The binder covered a surface built mostly of β-strands on the GOLD domain of human transmembrane emp24 domain-containing protein 6. In the starting design, a 75-residue minibinder, the first strand paired with the target's last strand, while two helices lay across a neighboring patch of aromatic side chains.

Target sequence: TECFWQFAHQTGYFYFSYEVQRTVGMSHDRHVAATAHNPQGFLIDTSQGVRGQINFSTQETGFYQLCLSNQHNHFGSVQVYLNFGV

Starting binder sequence: QRRPKQYLRVEIDDGSDDPSRTVIDAKNENGEWERATKRELLEEQLVELEEEAELYPPEVLAASRAQLRALIAAQ

The predicted pose of the binder on its target:
């Protein structure tokens, strides 16, 4: 699991998208799981698939946590293109 | 209206027993991919936070600085 953080203002809008680009090694499954948590650690949303988005209105100022996991594939890795911002 | 500020390519390997180094590439100002670390990405956010510091109430700014420095230290 790899996590990233992005600062955001309250009363804003947060954009996060991801897309699996390729598999590496013996990976056969291109699915990833994504989560977003607010600055207090509460889950905002999740997404799963080859590609997806987590978008939401920010209601607190602080660092939002974004995590990606490749838990469906134990035999290799995936390269994921992602972008996030406010 | 806002645009995404971070464009990353990340290799994710939850099945590996050797995750000692995460492979991350970040897109630079010229549109080119550069190898990056999570520490470097967080340090860029500290710079950005300080550039906008006057926009926040002092208590929000202080809490955000503390959180960011803790995240950097944990990398």

All structures and effects on binding described here were computed with a model, not measured. Each variant was made from the running best, initially the starting design, and ranked against it.

## Variant 1: Pro4Ser

Binder Pro4, at the beginning of the first strand, rested against target Asn83. With serine there, the design ranked slightly higher and became the running best. Ser4 formed a backbone hydrogen bond with target Val86, although the one between binder Lys5 and target Phe84 disappeared. Proline lacks an amide hydrogen and restricts the backbone, so serine may have allowed easier pairing at this end.

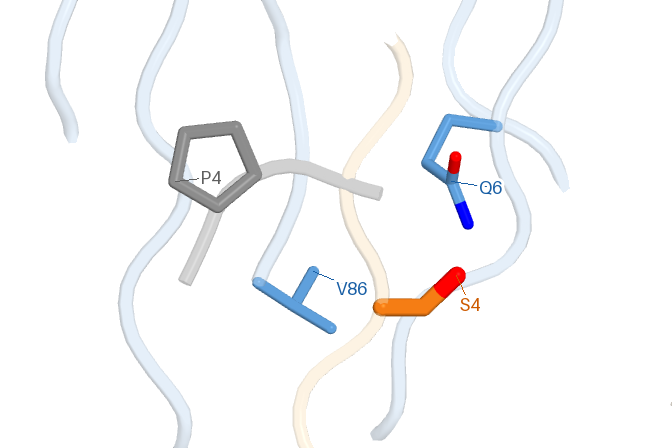
Pro4Ser near target Gln6 and Val86, with the old binder laid onto the new pose, the old side chain gray, the new one orange and target residues blue. Here and below, any dashes link polar atoms that lie close in one sampled model; the text follows the consensus of the predictions, so the two can differ.

## Variant 2: Gln6Thr + Glu11Ile + Asp13Pro

Binder Gln6 paired with target Phe84, while Glu11 in the same strand and Asp13 in the following loop touched target Ser77, Glu11 through a hydrogen bond. The combination ranked higher and was carried forward. Thr6 preserved the pairing, Ile11 leaned on target Gln79, and Pro13 made little contact. Nearby, binder Asp14 shifted toward target Asn73, His74 and Gly76. Threonine and isoleucine are β-branched and favor strands, and proline may have steadied the loop, but their contributions could not be separated.

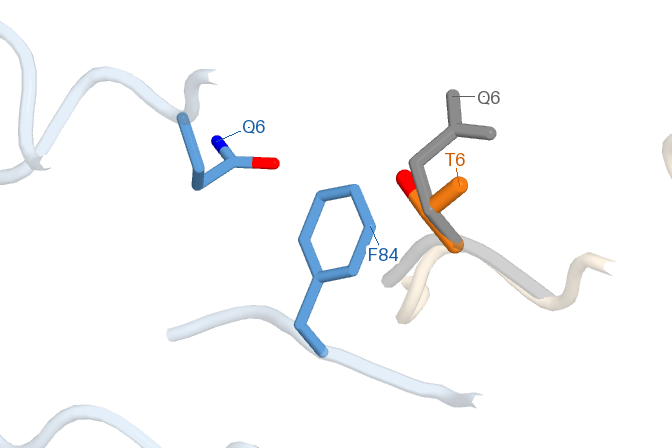
Gln6Thr beside target Gln6 and Phe84.

## Variant 3: Tyr7Gln

In the binder's first strand, Tyr7 lay against target Asn83. Glutamine left the ranking about level and was not kept. Gln7 hydrogen-bonded to target Tyr81, but binder Val10 lost touch with target Leu82, so gains and losses may have balanced.

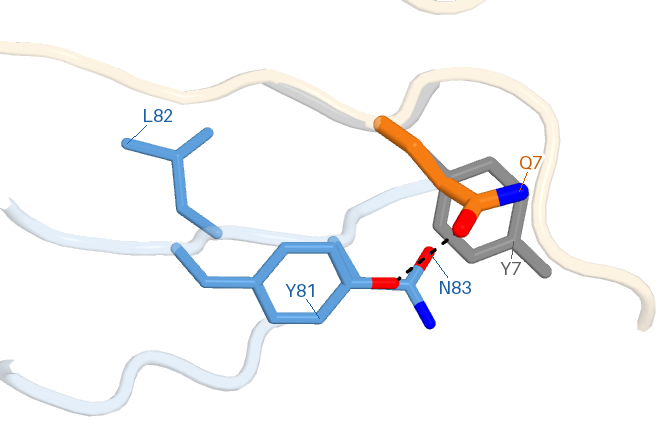
Tyr7Gln with target Tyr81, Leu82 and Asn83.

## Variant 4: Lys5Ile

Binder Lys5, early in the same strand, only grazed target Tyr15, Phe84 and Gly85. This variant ranked lower and was dropped. Ile5 likewise made only glancing contact, with target Asn83, Phe84 and Gly85. The added hydrophobicity apparently bought no close fit, though the contacts did not explain the decline.

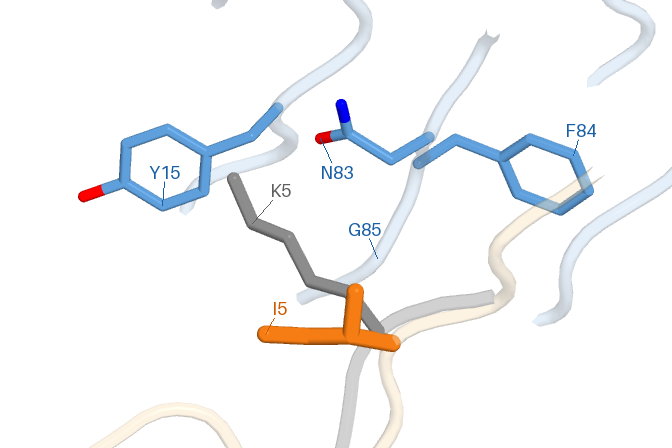
Lys5Ile near target Tyr15, Asn83, Phe84 and Gly85.

## Variant 5: Leu8Phe + Asp17Gln

Binder Leu8 sat mid-strand among target Phe4, Leu82 and Phe84, whereas the binder's loop residue Asp17 scarcely reached target Ser77. The pair ranked lower than the running best. Phe8 retained the backbone bond to target Leu82 but lost contact with Phe4, and Gln17 merely brushed target His74. A rigid ring may fit this hydrophobic cluster less well than leucine, although the loop mutation could also have mattered.

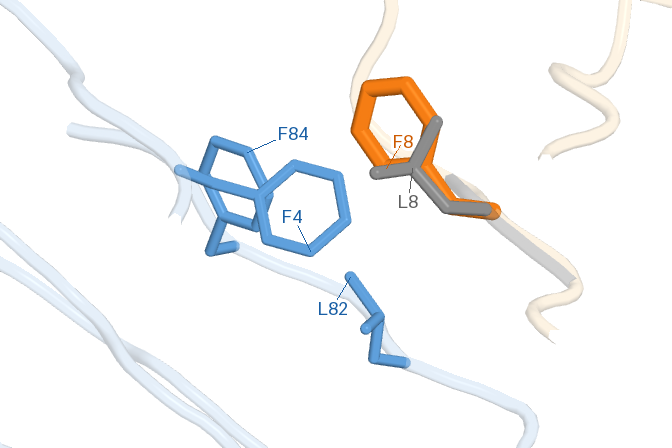
Leu8Phe among target Phe4, Leu82 and Phe84.

## Variant 6: Thr6Met + Leu8Phe + Ser16Thr

On the binder, Thr6 paired with target Phe84, Leu8 occupied the hydrophobic cluster, and Ser16 skimmed the target loop at Asn73 and His74. A lower ranking followed, and the running best stood. Met6 and Phe8 kept their predecessors' partners and Thr16 settled against target His74, but the binder's helices lost contacts with target Trp5, Phe7 and Phe63. Both variants containing Phe8 had now ranked lower, which cast suspicion on its bulk without isolating it. Losing target Phe4 could not be the shared cause, since that contact survived here.

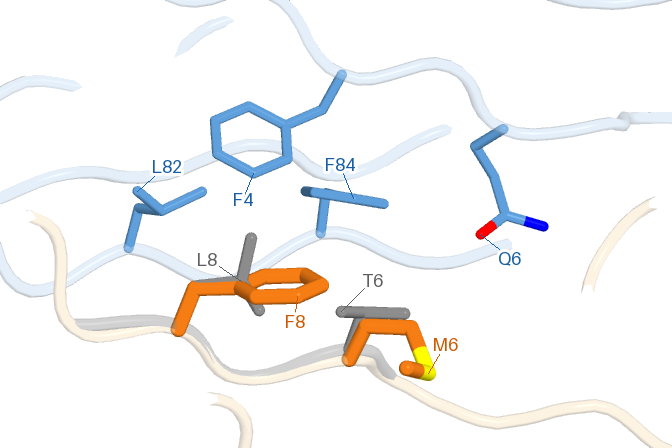
Leu8Phe and Thr6Met with target Phe4, Gln6, Leu82 and Phe84.

## Variant 7: Tyr7Thr + Ile11Leu

Along the paired strands, binder Tyr7 touched target Asn83, and binder Ile11 touched target Gln79. The ranking hardly moved, so neither mutation was retained. Thr7 hydrogen-bonded to target Asn83 and reached Tyr81, while Leu11 extended to target Val24 and Ser77. These additions may have been offset as binder Leu8 and Val10 lost contact with target Phe84 and Phe4, respectively.

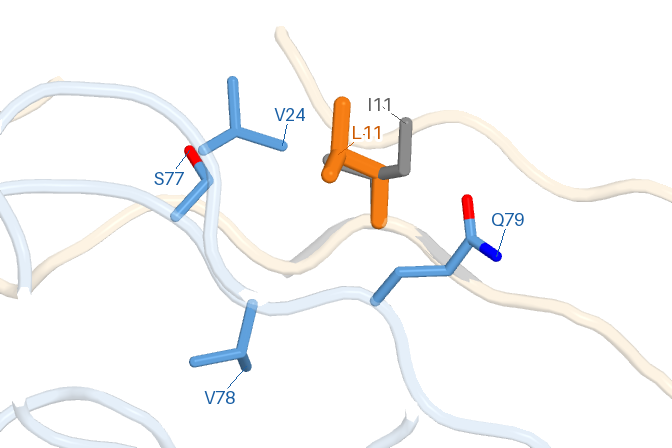
Ile11Leu beside target Val24, Ser77, Val78 and Gln79.

## Variant 8: Asp14Ala

Binder Asp14, in the loop after the first strand, touched target Asn73 and His74 and hydrogen-bonded to the backbone of target Gly76. Alanine ranked about the same and was set aside. It stayed against that part of the target and bonded to Gly76 through its own backbone, suggesting that the carboxylate was dispensable.

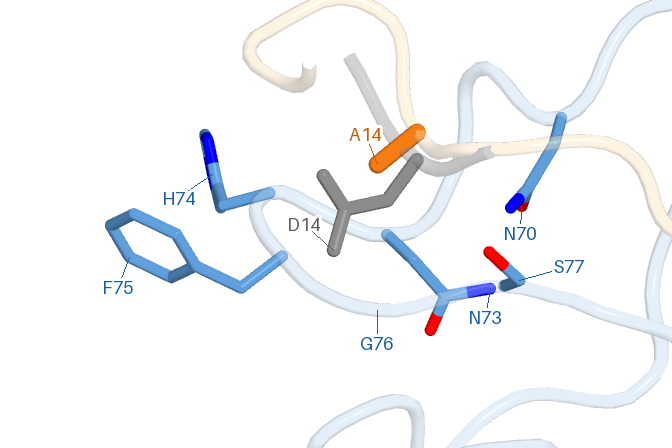
Asp14Ala alongside target Asn70 and Asn73 through Ser77.

## Variant 9: Tyr7Leu + Lys38Leu

Binder Tyr7 contacted target Asn83. From the binder's first helix, Lys38 formed a salt bridge with target Glu2 and a hydrogen bond to the backbone of target Cys3. Replacing both with leucine gave a design that ranked lower and was discarded. Leu7 still touched Asn83, while Leu38 met target Phe4 but could make neither polar interaction. Because other replacements at position 7 had been tolerated, loss of the lysine's charged amino group was the likelier cause.

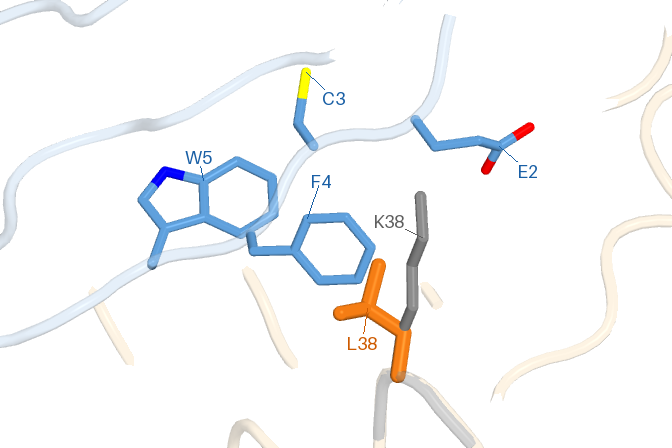
Lys38Leu facing target Glu2, Cys3, Phe4 and Trp5.

## Variant 10: Ile11Leu + Ser64Ala

Binder Ile11 rested on target Gln79, and Ser64, in the binder's second helix, on target Phe7. There was no appreciable change in rank, and the running best remained. Leu11 added contact with target Ser77, and Ala64 stayed against Phe7. Position 11 seemed to accept either aliphatic side chain, and position 64 appeared not to need a hydroxyl.

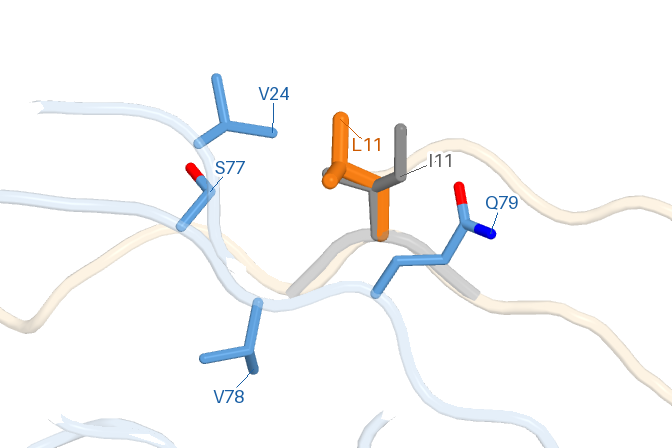
Ile11Leu with target Val24 and Ser77 through Gln79.

## Variant 11: Arg9Ile

Binder Arg9 lay in the first strand against target Gln79. The variant ranked roughly level with the running best and was not adopted. Its pose nevertheless shifted: Ile9 touched target Phe4 and Leu82 and made a backbone bond with target Val80, while binder Thr6 lost its pairing with target Phe84. The strand seemed to have slipped into another register, a reminder that similar rankings can conceal different arrangements.

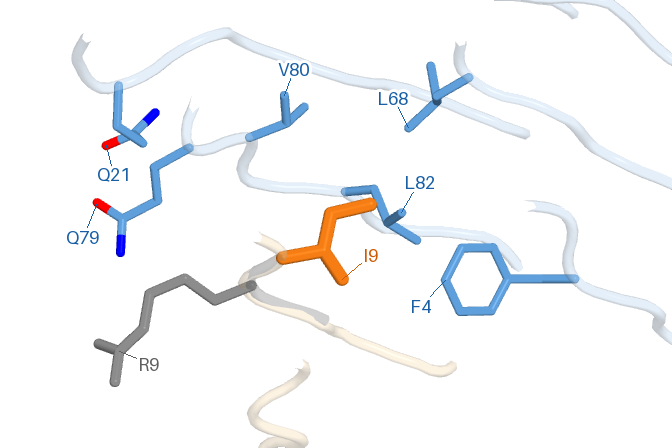
Arg9Ile with target Phe4, Gln21, Leu68, Gln79, Val80 and Leu82.

## Variant 12: Asp14Ser + Gly15Gln + Glu52Tyr

In the binder loop, Asp14 bonded to target Gly76, and Gly15 made backbone bonds with target Asn70 and Asn73. Glu52, in the binder's first helix, had no consistent target partner. The rank was essentially unchanged, and none of the mutations went forward. Ser14 hydrogen-bonded to the backbone of target His74, Gln15 bonded to target Gln71, Asn73 and His74, and Tyr52 found no lasting contact. New polar bonds on a loop compete with water, which may explain the lack of benefit.

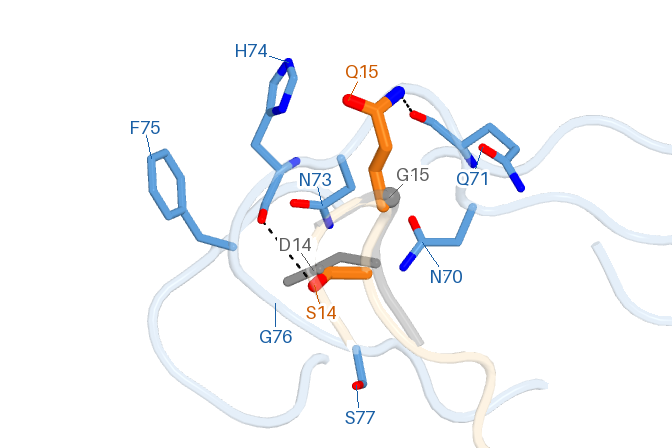
Asp14Ser and Gly15Gln near target Asn70, Gln71 and Asn73 through Ser77.

## Variant 13: Lys5Met + Leu71Val

Binder Lys5 had only faint contact around target Phe84, while Leu71, late in the binder's second helix, touched target Trp5. Together the mutations ranked higher, giving a new running best. Met5 lay along target Asn83, Phe84 and Gly85. Val71 stayed on Trp5, which binder Gln45 and Leu68 now also reached, and binder Leu49 met target Phe63. Flexible methionine may have fitted where branched isoleucine had not, and the smaller valine may have let the helices settle. Either or both could have produced the gain.

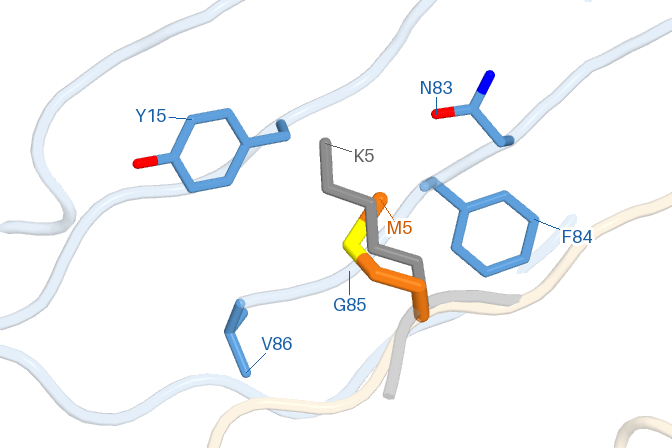
Lys5Met beside target Tyr15 and Asn83 through Val86.

## Variant 14: Val60Ala + Val71Leu

In the binder's second helix, Val60 touched target Thr61 and Val71 touched target Trp5. This design ranked lower, so both valines stayed. Ala60 almost lost contact with Thr61, Leu71 remained on Trp5, and the distant backbone bond between binder Ser4 and target Val86 disappeared. The result was compatible with a preference for valine at position 71, but shortening residue 60 could equally have explained it.

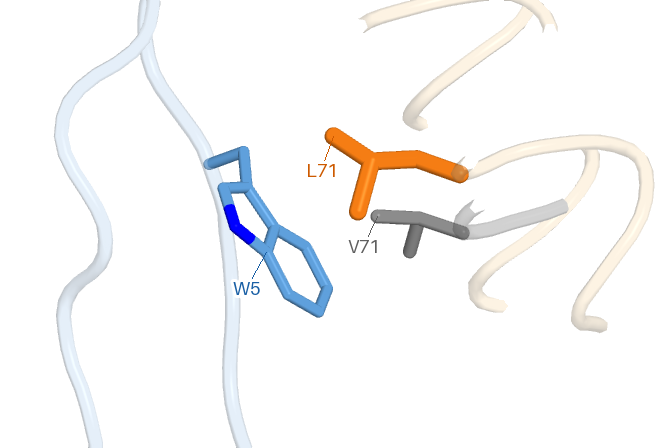
Val71Leu against target Trp5.

## The resulting design and what the target favored

Variant 13 was the best overall, carrying Pro4Ser + Lys5Met + Gln6Thr + Glu11Ile + Asp13Pro + Leu71Val. It ranked far higher than the starting design, and its interface was predicted with confidence.

Final binder sequence: QRRSMTYLRVIIPDGSDDPSRTVIDAKNENGEWERATKRELLEEQLVELEEEAELYPPEVLAASRAQLRAVIAAQ

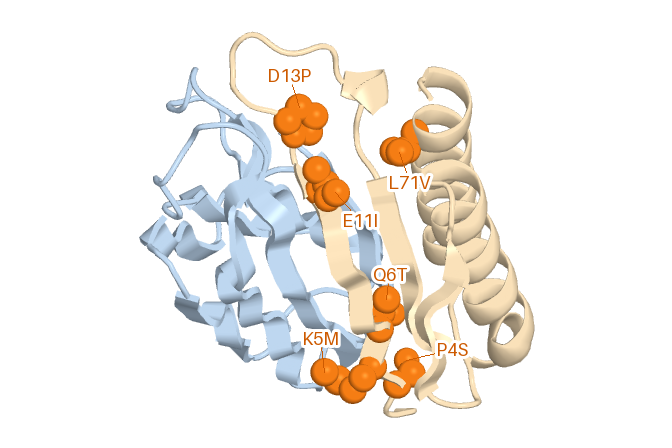
The whole final complex, with the target pale blue, the binder pale orange and side chains that differ from the start as orange spheres.

The predictions favored a binder strand paired with the target's backbone from Val78 to Val86. Aliphatic side chains at binder positions 8, 10 and 12 together covered target Phe4, Leu68, Val80, Leu82 and Phe84. Serine was slightly preferred to proline at binder position 4. Binder Met5, Thr6, Ile11 and Pro13 were also favored, although only as parts of combinations.

On the binder's helices, the favored design placed a positive Lys38 by target Glu2 and a hydrogen-bonding Gln45 by target Gln6 and Phe7. Hydrophobic binder residues Leu42, Leu49, Leu68 and Val71 covered the patch formed by target Trp5, Phe7 and Phe63, with binder Val60 on target Thr61. Several of these positions were never mutated, so their roles rested on modelled contacts alone.

The predictions argued against isoleucine at binder position 5 and, less certainly because other mutations accompanied them, against phenylalanine at 8, leucine at 38, and alanine at 60 paired with leucine at 71. Extra hydrogen bonds from binder position 7 or the loop at 14 and 15 brought no predicted advantage.